# Sequential point mutations in a nanobody against a DUF4440 protein

The target is a DUF4440 domain-containing protein from Alphaproteobacteria, and the binder is a nanobody.

Target sequence: MNNHDAKELLRVYEQYMACFLANDMDGINSLVTFPITYIADGQAKQLYSFPITPKEMMESKAWDTTIDVQTHVHGVNSSKGHIVSSGTRIRKDQSIIEKYTAFYAFTKTNNCWKMFAISDVILDLQVS

Starting nanobody sequence: EVQLVESGGGLVQAGGSLRLSCVASGITYRLGILAWYRQPPGNERDWVATIYDDYEYYADSVKGRFTVSRDNAKNTLYLQMNSLEPEDTATYYCWDFYGNIWGQGTLVTVSS

In silico complex, binder last:
């Protein structure tokens, strides 16, 4: 694994997360190659808008921020990289909404890393 | 152990300015995504500003009045607050995203 490529990719993922925390959809969209492949419910869908938005999360789940985030580069070269990240979504009163893990595929296009696929898993801690 | 310590709070008249500092202390501190939050008396804690690398993000209520910055050599996060309003009265906290570490807070009181 190239240490330079891994650091560069991590920096792009961290920028994505900072945009997400700040509800900056223009920032998020600048880090994505559309169409993006969203992998959910046993299907892969090609989308021309980002499938997971902070606004929708705030409105539907009362999301305030994400804590206990762990991020790992799981393979990278000069043109493609994979990140797995996990975290805990919380409300303003610090109660837990959900825990998740997500896989992100990035490609380097025009010397810029951009996300082109995402697959998430919502972990249900209280329901069998 | 990493600790965050805020300073620079105090009493200021409306229209005035303050600069808050947040100094990381302890063992090696990783500067990633850092944020300022505030908690008005009797209210919930609200997000104010975030900095990552050279990117700055602001809540609508403070845009144009507040500036977040950092000095990596000093492991210090700053919040420059201008044109202060009584509604800015709050305890201000810094937050380190990856560590989920909060400072103790510094009180800002803006008098009318």
């Amino acid at each position: 694994m190239n240490n330079h490529d891994a650091k560069e990719l991590l920096r792009v993922y961290e920028q994505y997360m900072a945009c997400f925390l700040a509800n900056d959809m223009d920032g998020i969209n600048s880090l994505v190659t559309f169409p993006i492949t969203y992998i959910a419910d046993g299907q892969a869908k090609q989308l021309y808008s980002f499938p997971i938005t902070p606004k929708e999360m705030m409105e539907s789940k009362a999301w305030d921020t994400t804590i206990d985030v762990q991020t790992h580069v799981h393979g990278v070269n000069s043109s493609k990289g994979h990140i797995v990240s996990s975290g805990t979504r919380i409300r303003k009163d610090q109660s837990i909404i959900e825990k998740y893990t997500a896989f992100y595929a990035f490609t380097k296009t025009n010397n810029c890393w951009k996300m082109f696929a995402i697959s998430d898993v919502i972990l249900d801690l209280q329901v069998s | 152990e990493v600790q965050l310590v805020e300073s620079g709070g105090g009493l200021v008249q409306a229209g005035g300015s303050l600069r808050l500092s947040c100094v990381a202390s302890g063992i090696t501190y990783r500067l990633g995504i850092l944020a300022w939050y505030r908690q008005p008396p009797g209210n919930e804690r609200d997000w104010v500003a975030t900095i990552y690398d050279d990117y700055e993000y602001y809540a609508d209520s403070v845009k144009g009045r507040f500036t977040v910055s950092r000095d990596n050599a000093k492991n210090t996060l700053y919040l420059q607050m201008n044109s202060l309003e009584p509604e800015d009265t709050a305890t201000y906290y810094c937050w380190d995203f990856y560590g989920n570490i909060w400072g103790q807070g510094t009180l800002v009181t803006v008098s009318s």

Every structure, contact and change in binding described here is the output of a computational model; none has been observed in an experiment. Residues are numbered sequentially along each chain, not by an antibody scheme.

## Y57W

The first mutant changes Y57, in the nanobody's CDR2. In the starting design, which is the first incumbent, this tyrosine packs against the target's A18, C19, A22 and D24. The mutation keeps an aromatic ring but makes it larger.

The model predicts that this mutant binds far more weakly than the incumbent, so the starting design stays. W57 has no reliably placed contacts, because the model does not settle on a binding pose. The extra bulk may be hard to accommodate in this particular background, though without a dependable pose that remains a guess.

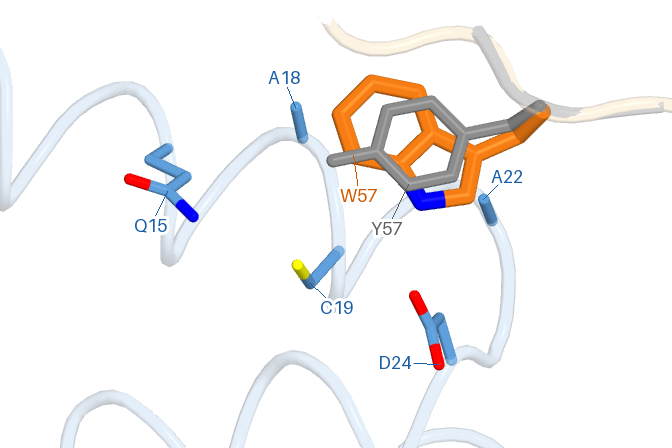
Close-up of Y57W laid onto the earlier design's pose, with target residues Q15, A18, C19, A22 and D24; the old side chain is gray, the new one orange and the target blue. Here and below, any dashes link polar atoms that lie close in one sampled model; the text follows the consensus of the predictions, so the two can differ.

## I33F

I33 sits in CDR1 of the nanobody. In the incumbent it rests against M17, A18 and L21 of the target, a nonpolar patch on a helix. The mutation exchanges a branched aliphatic side chain for a larger aromatic one.

The affinity of this mutant is estimated to be far lower than the incumbent's, and the starting design is kept. Again the model finds no pose it trusts, so no new contacts can be read. Phenylalanine is as greasy as the patch it would face, so polarity is an unlikely culprit; its size is a more plausible one.

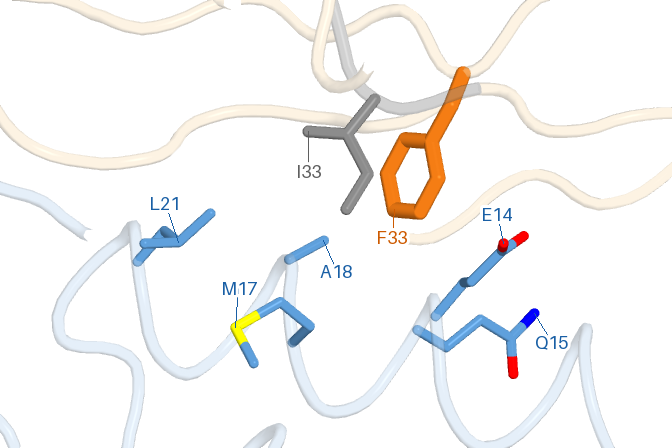
Close-up of I33F, with target residues E14, Q15, M17, A18 and L21.

## Y55S

Y55 is another CDR2 residue, and in the incumbent it packs against the target's Q15. The mutation replaces a large aromatic side chain with a small polar one.

This is probably a better binder, by the model's reckoning, and it becomes the new incumbent. S55 now forms a hydrogen bond with Q15. Elsewhere, the nanobody's R45 gains a salt bridge with the target's D64, and Y57 gains a hydrogen bond to Q15. A small hydroxyl-bearing residue suits a polar partner such as glutamine, which may account for part of the gain; the changes elsewhere may contribute too.

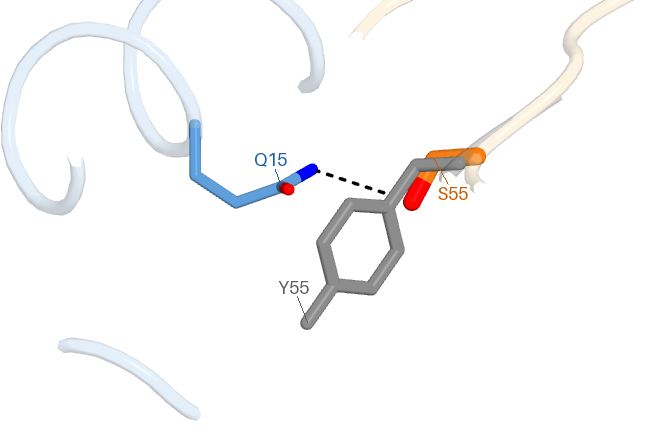
Close-up of Y55S, with target residue Q15.

## Y57W with S55 in place

The next mutant returns to position 57, now with S55 as its neighbor in CDR2. In this incumbent, Y57 hydrogen-bonds to Q15 and packs against A18, C19, A22 and D24.

With W57, this binder is predicted to grip the target better, and it takes over as the incumbent. The tryptophan covers the same four target residues and exchanges the hydrogen bond to Q15 for one to D24. F97 also gains packing on T66, while the R45 salt bridge with D64 disappears. A large aromatic ring that can also hydrogen-bond fits a site combining small nonpolar residues with an aspartate. The same mutation fared very differently beside Y55, so the background matters; the smaller S55 may leave more room.

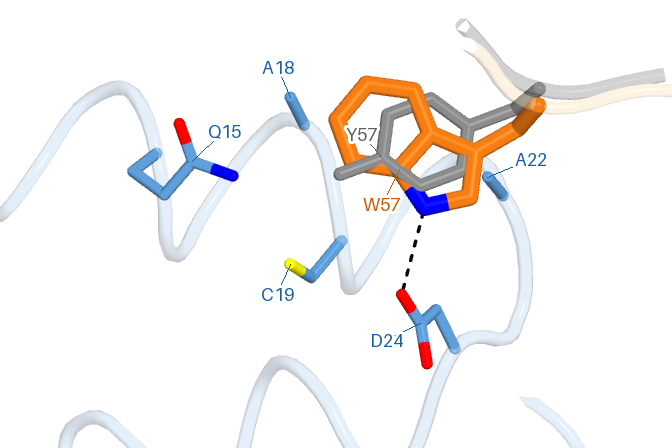
Close-up of Y57W in the S55 background, with target residues Q15, A18, C19, A22 and D24.

## Y52F

Y52, also in CDR2, makes a varied set of contacts in the incumbent. Its side chain hydrogen-bonds to the backbone of the target's R11 and to E14, and it packs on E14, Q15 and A18. The mutation removes the hydroxyl and keeps the ring.

The model expects this mutant to bind about as strongly as the incumbent, which is retained. F52 loses both hydrogen bonds but still packs on E14, Q15 and A18, and adds R11. The retained aromatic packing may offset the lost polar contacts.

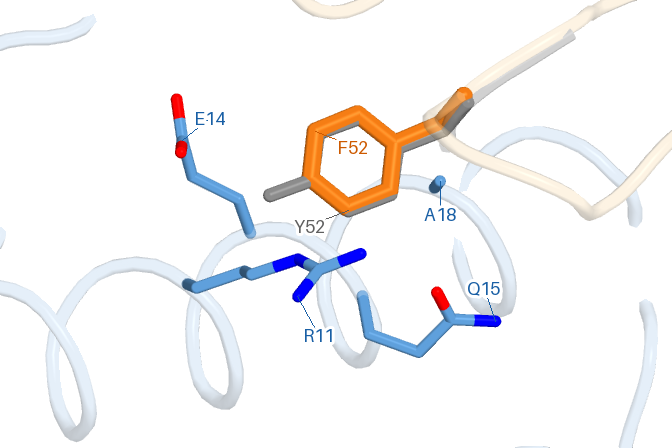
Close-up of Y52F, with target residues R11, E14, Q15 and A18.

## F97Y

F97 lies in CDR3 and packs on M17, L21, T66 and V69 of the target in the incumbent. The mutation adds a hydroxyl to the ring.

The mutant's affinity is estimated to be close to the incumbent's, so the incumbent does not change. Y97 keeps M17, L21 and V69 but loses T66, while Y52 elsewhere gains packing on R11. The aromatic ring is preserved, which probably explains why so little changes.

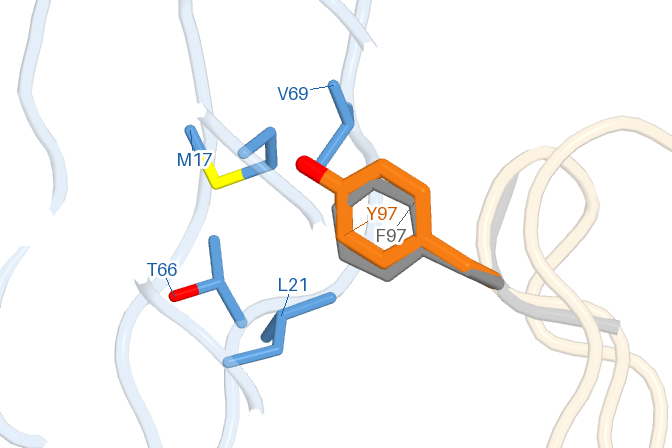
Close-up of F97Y, with target residues M17, L21, T66 and V69.

## D53E

D53 is a CDR2 residue that forms a salt bridge with the target's R11 in the incumbent. The mutation lengthens the side chain by one carbon unit and keeps its negative charge.

This is probably a neutral change, according to the model, and the incumbent remains in place. E53 makes the same salt bridge with R11. Because the charge pairing survives, a similar result is chemically reasonable.

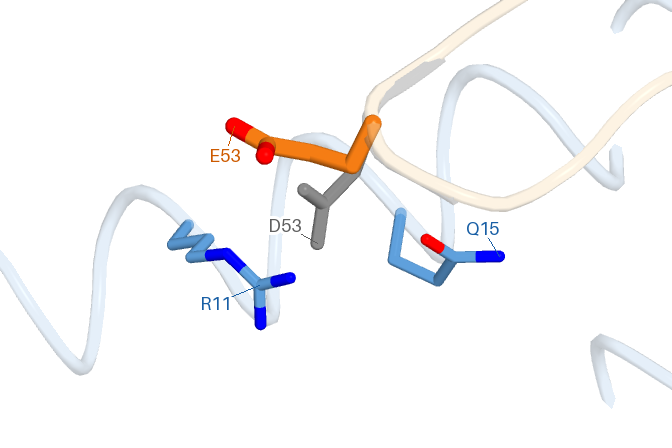
Close-up of D53E, with target residues R11 and Q15.

## Y52H

This mutant revisits position 52, where the incumbent's tyrosine hydrogen-bonds to E14 and the backbone of R11 and packs on E14, Q15 and A18. Histidine is a smaller ring that can also form hydrogen bonds.

With H52, the binder is predicted to grip the target about the same, and the incumbent is kept. The histidine hydrogen-bonds to E14 and Q15 and packs on E14, Q15 and A18; the link to R11 is gone, as is the packing of F97 on T66. A ring that is also polar can plausibly stand in for tyrosine here.

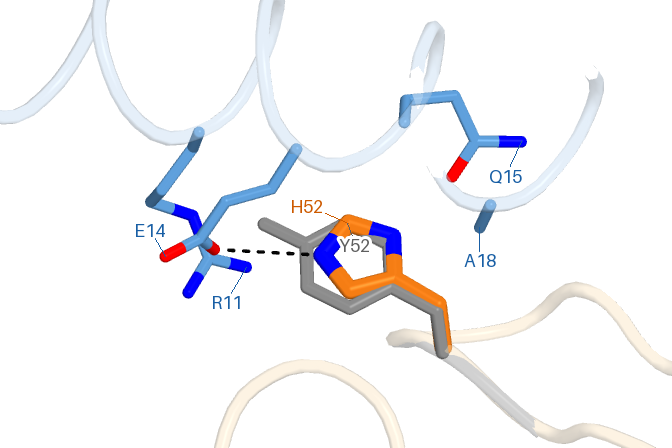
Close-up of Y52H, with target residues R11, E14, Q15 and A18.

## Y52I

The same tyrosine is now replaced by isoleucine, which is neither aromatic nor able to hydrogen-bond through its side chain. The contacts at stake are the same ones to R11, E14, Q15 and A18.

The model predicts much weaker binding than the incumbent's, and the mutation is not carried forward. No pose is dependable enough to show what I52 touches. A branched aliphatic side chain may simply suit this largely polar surroundings poorly, though the contacts cannot confirm it.

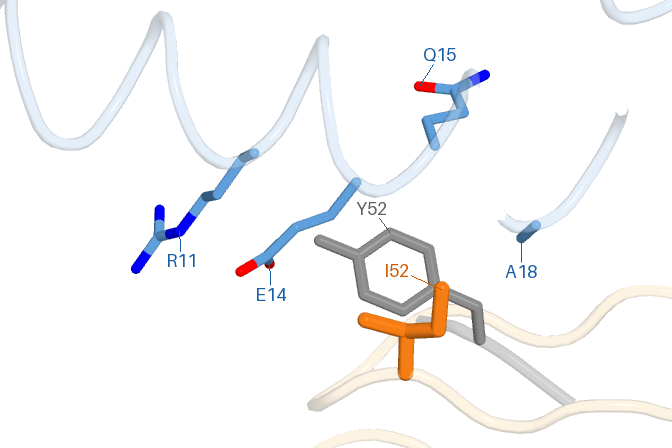
Close-up of Y52I, with target residues R11, E14, Q15 and A18.

## N100M

N100 is in CDR3, where it packs on the target's I67 in the incumbent. The mutation replaces a polar amide with a longer, nonpolar side chain.

The affinity of this mutant is estimated to be far below the incumbent's, so N100 stays. M100 nevertheless packs on both I67 and D68. The contact list therefore does not explain the loss; placing a greasy side chain beside charged D68 is one possible cost.

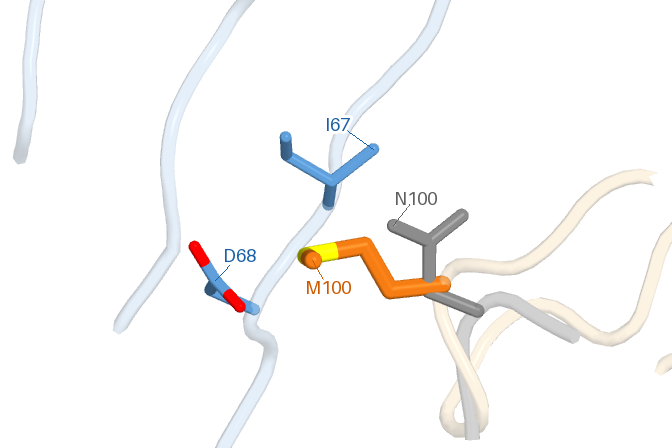
Close-up of N100M, with target residues I67 and D68.

## F97V

Back at position 97, the incumbent's phenylalanine packs on M17, L21, T66 and V69. Valine is nonpolar as well, but much smaller and not aromatic.

This is probably a much worse binder, the model suggests, and the incumbent holds its place. V97 reaches only V69. The shorter side chain likely leaves the rest of the nonpolar patch uncovered.

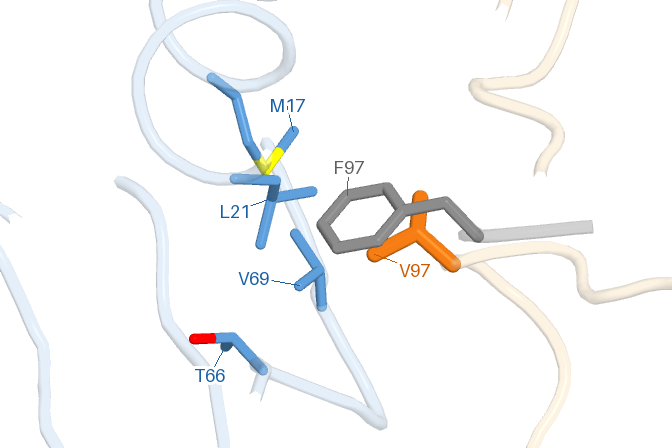
Close-up of F97V, with target residues M17, L21, T66 and V69.

## N100L

Leucine is the next replacement for N100, whose contact in the incumbent is with I67. Like methionine, it is nonpolar, but it is branched.

With L100, the binder is predicted to grip the target far worse, and the mutation is dropped. The pose shifts: L100 packs on D68 rather than I67, I33 no longer touches L21, and the nanobody's W95 loses T65. A nonpolar side chain against an aspartate is a poor chemical match, which may contribute to the disruption.

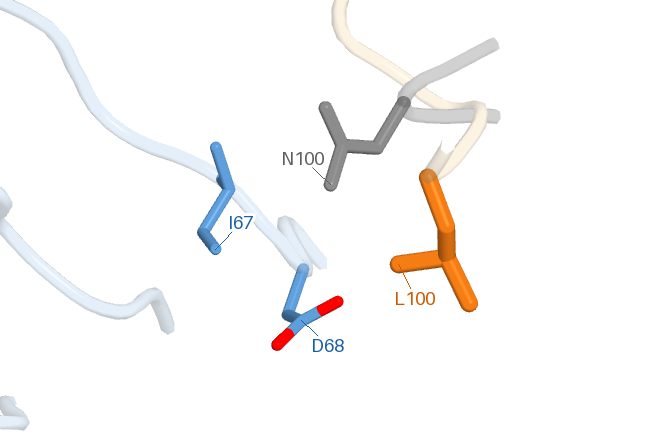
Close-up of N100L, with target residues I67 and D68.

## D53L

This mutant tests D53 again, with its salt bridge to R11. Leucine is nonpolar and carries no charge.

The model expects it to bind about as strongly as the incumbent, which stays unchanged. L53 packs on R11 in place of the salt bridge. Contact with the nonpolar part of the arginine side chain may compensate for the lost charge pairing.

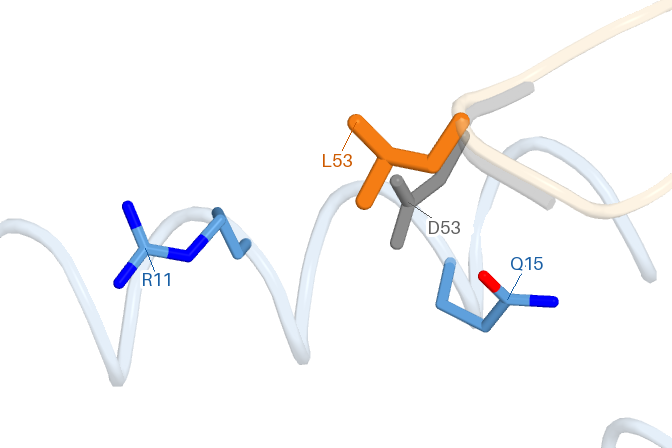
Close-up of D53L, with target residues R11 and Q15.

## F97G

Glycine takes the mutation at position 97 to its limit, removing the side chain that packs on M17, L21, T66 and V69.

This mutant's affinity is estimated to be far lower than the incumbent's, so F97 is retained. The model offers no pose it is sure of. With no side chain at all, nothing at this position can cover the nonpolar patch, a likely reason for the loss.

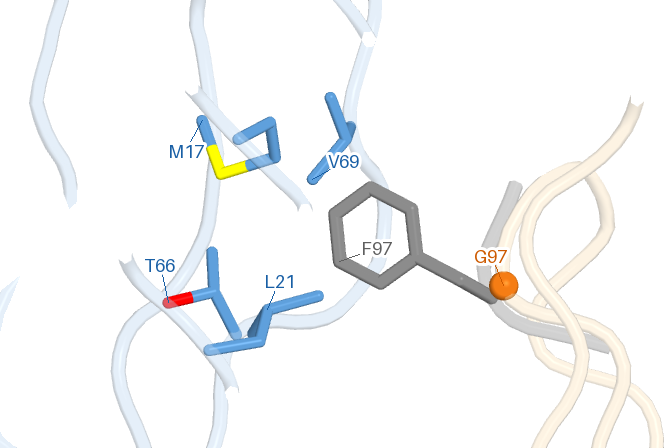
Close-up of F97G laid onto the earlier design's pose, with target residues M17, L21, T66 and V69.

## Y52S

Position 52 now receives serine, which is small and polar. The incumbent's tyrosine still has its hydrogen bonds to E14 and the R11 backbone, and its packing on E14, Q15 and A18.

This is probably a neutral change in the model's view, and the incumbent continues. S52 keeps only a hydrogen bond, to Q15. Around it, I33 gains packing on E14, while F97 loses T66 and Y98 loses V69. The nanobody's R30 packs on R11, but two like charges now sit close together. Serine's polarity may suit the site, yet the contacts do not fully explain why so much lost packing costs so little.

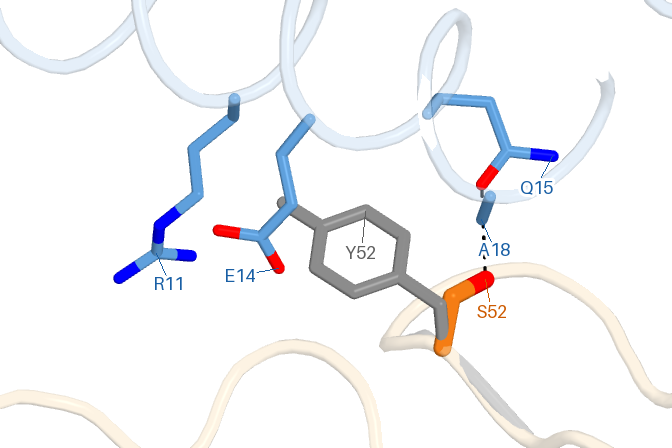
Close-up of Y52S, with target residues R11, E14, Q15 and A18.

## Y98K

Y98 is in CDR3, next to F97, and packs on the target's E14 and V69 in the incumbent. The mutation exchanges an aromatic side chain for a long, positively charged one.

The model predicts stronger binding than the incumbent's, and this mutant becomes the new incumbent. K98 itself makes no steady contact with the target. F97 also loses T66, and R30 comes close to the like-charged R11. These contacts do not explain the gain; a loose attraction between the lysine and nearby acidic E14 is possible, but unproven.

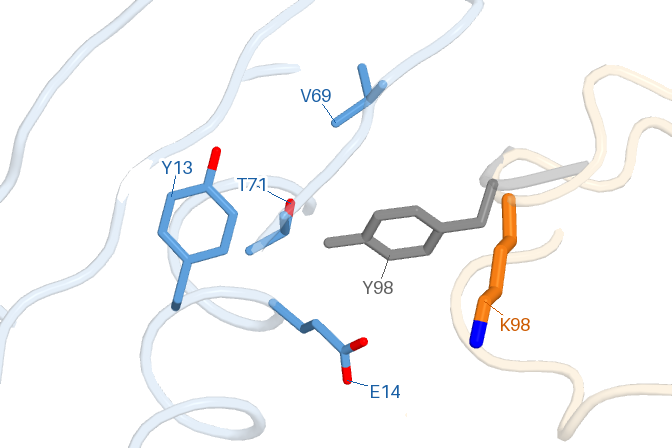
Close-up of Y98K, with target residues Y13, E14, V69 and T71.

## Y52F with K98 in place

Phenylalanine is tried again at position 52, now alongside K98. In this incumbent, Y52 hydrogen-bonds to E14 and packs on E14, Q15 and A18.

With F52, the binder is predicted to grip the target about the same, and the incumbent stands. The ring packs on R11, E14, Q15 and A18 without the hydrogen bond to E14. As before, aromatic packing appears able to make up for the missing hydroxyl.

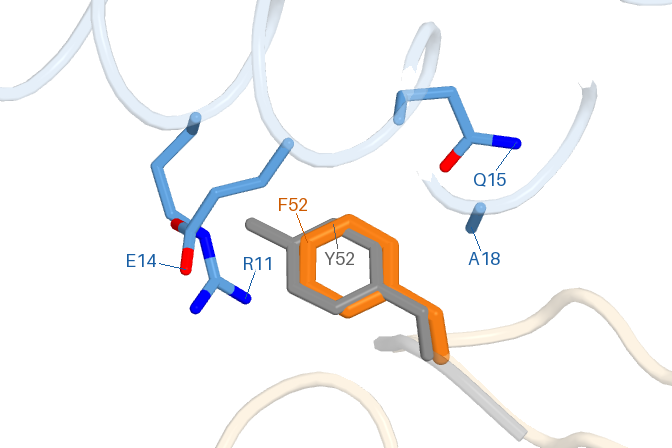
Close-up of Y52F in the K98 background, with target residues R11, E14, Q15 and A18.

## The final design

The best design overall is the Y55S/Y57W/Y98K mutant, which is predicted to bind far more strongly than the starting nanobody.

Final nanobody sequence: EVQLVESGGGLVQAGGSLRLSCVASGITYRLGILAWYRQPPGNERDWVATIYDDSEWYADSVKGRFTVSRDNAKNTLYLQMNSLEPEDTATYYCWDFKGNIWGQGTLVTVSS

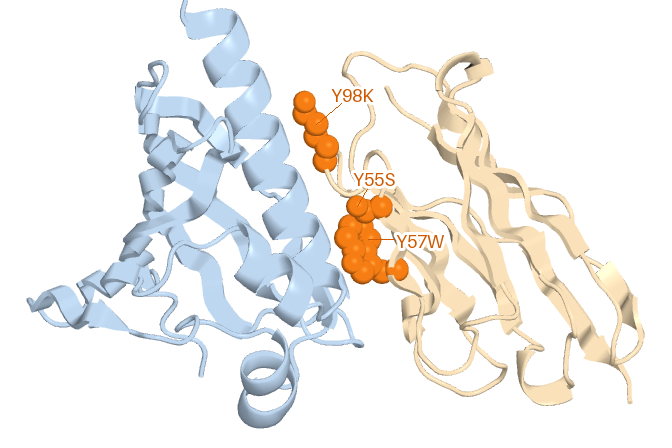
The whole final complex, with the target in pale blue, the nanobody in pale orange and the side chains that differ from the start as orange spheres.

## What this target wants from a binder

The predictions favor a nonpolar core with polar contacts around it. At position 97, an aromatic side chain should cover M17, L21 and V69: phenylalanine and tyrosine perform alike, while valine and glycine cost a great deal. I33 supports the same patch, and the one larger replacement tried there fares badly.

In CDR2, serine at 55 pairs well with Q15. Tryptophan at 57 suits A18, C19, A22 and D24, but only the version with S55 already present is favored, so these two positions are best considered together. Position 52 is tolerant: tyrosine, phenylalanine, histidine and serine are nearly equivalent, whereas isoleucine is strongly disfavored. Position 53 faces R11, yet its salt bridge seems dispensable, since leucine does as well as aspartate or glutamate.

In CDR3, asparagine at 100 is worth keeping near I67 and D68, as both nonpolar replacements are predicted to be harmful. Lysine at 98 is favored, for reasons the contacts leave open. In the framework, D46 forms a salt bridge with K92, E44 packs on that same lysine and W47 packs on A22. None of these three was varied, so their importance is untested.

The main things to avoid are shrinking the aromatic residue at 97, placing greasy side chains at 100, and assuming that a mutation rejected in one background will fail in another.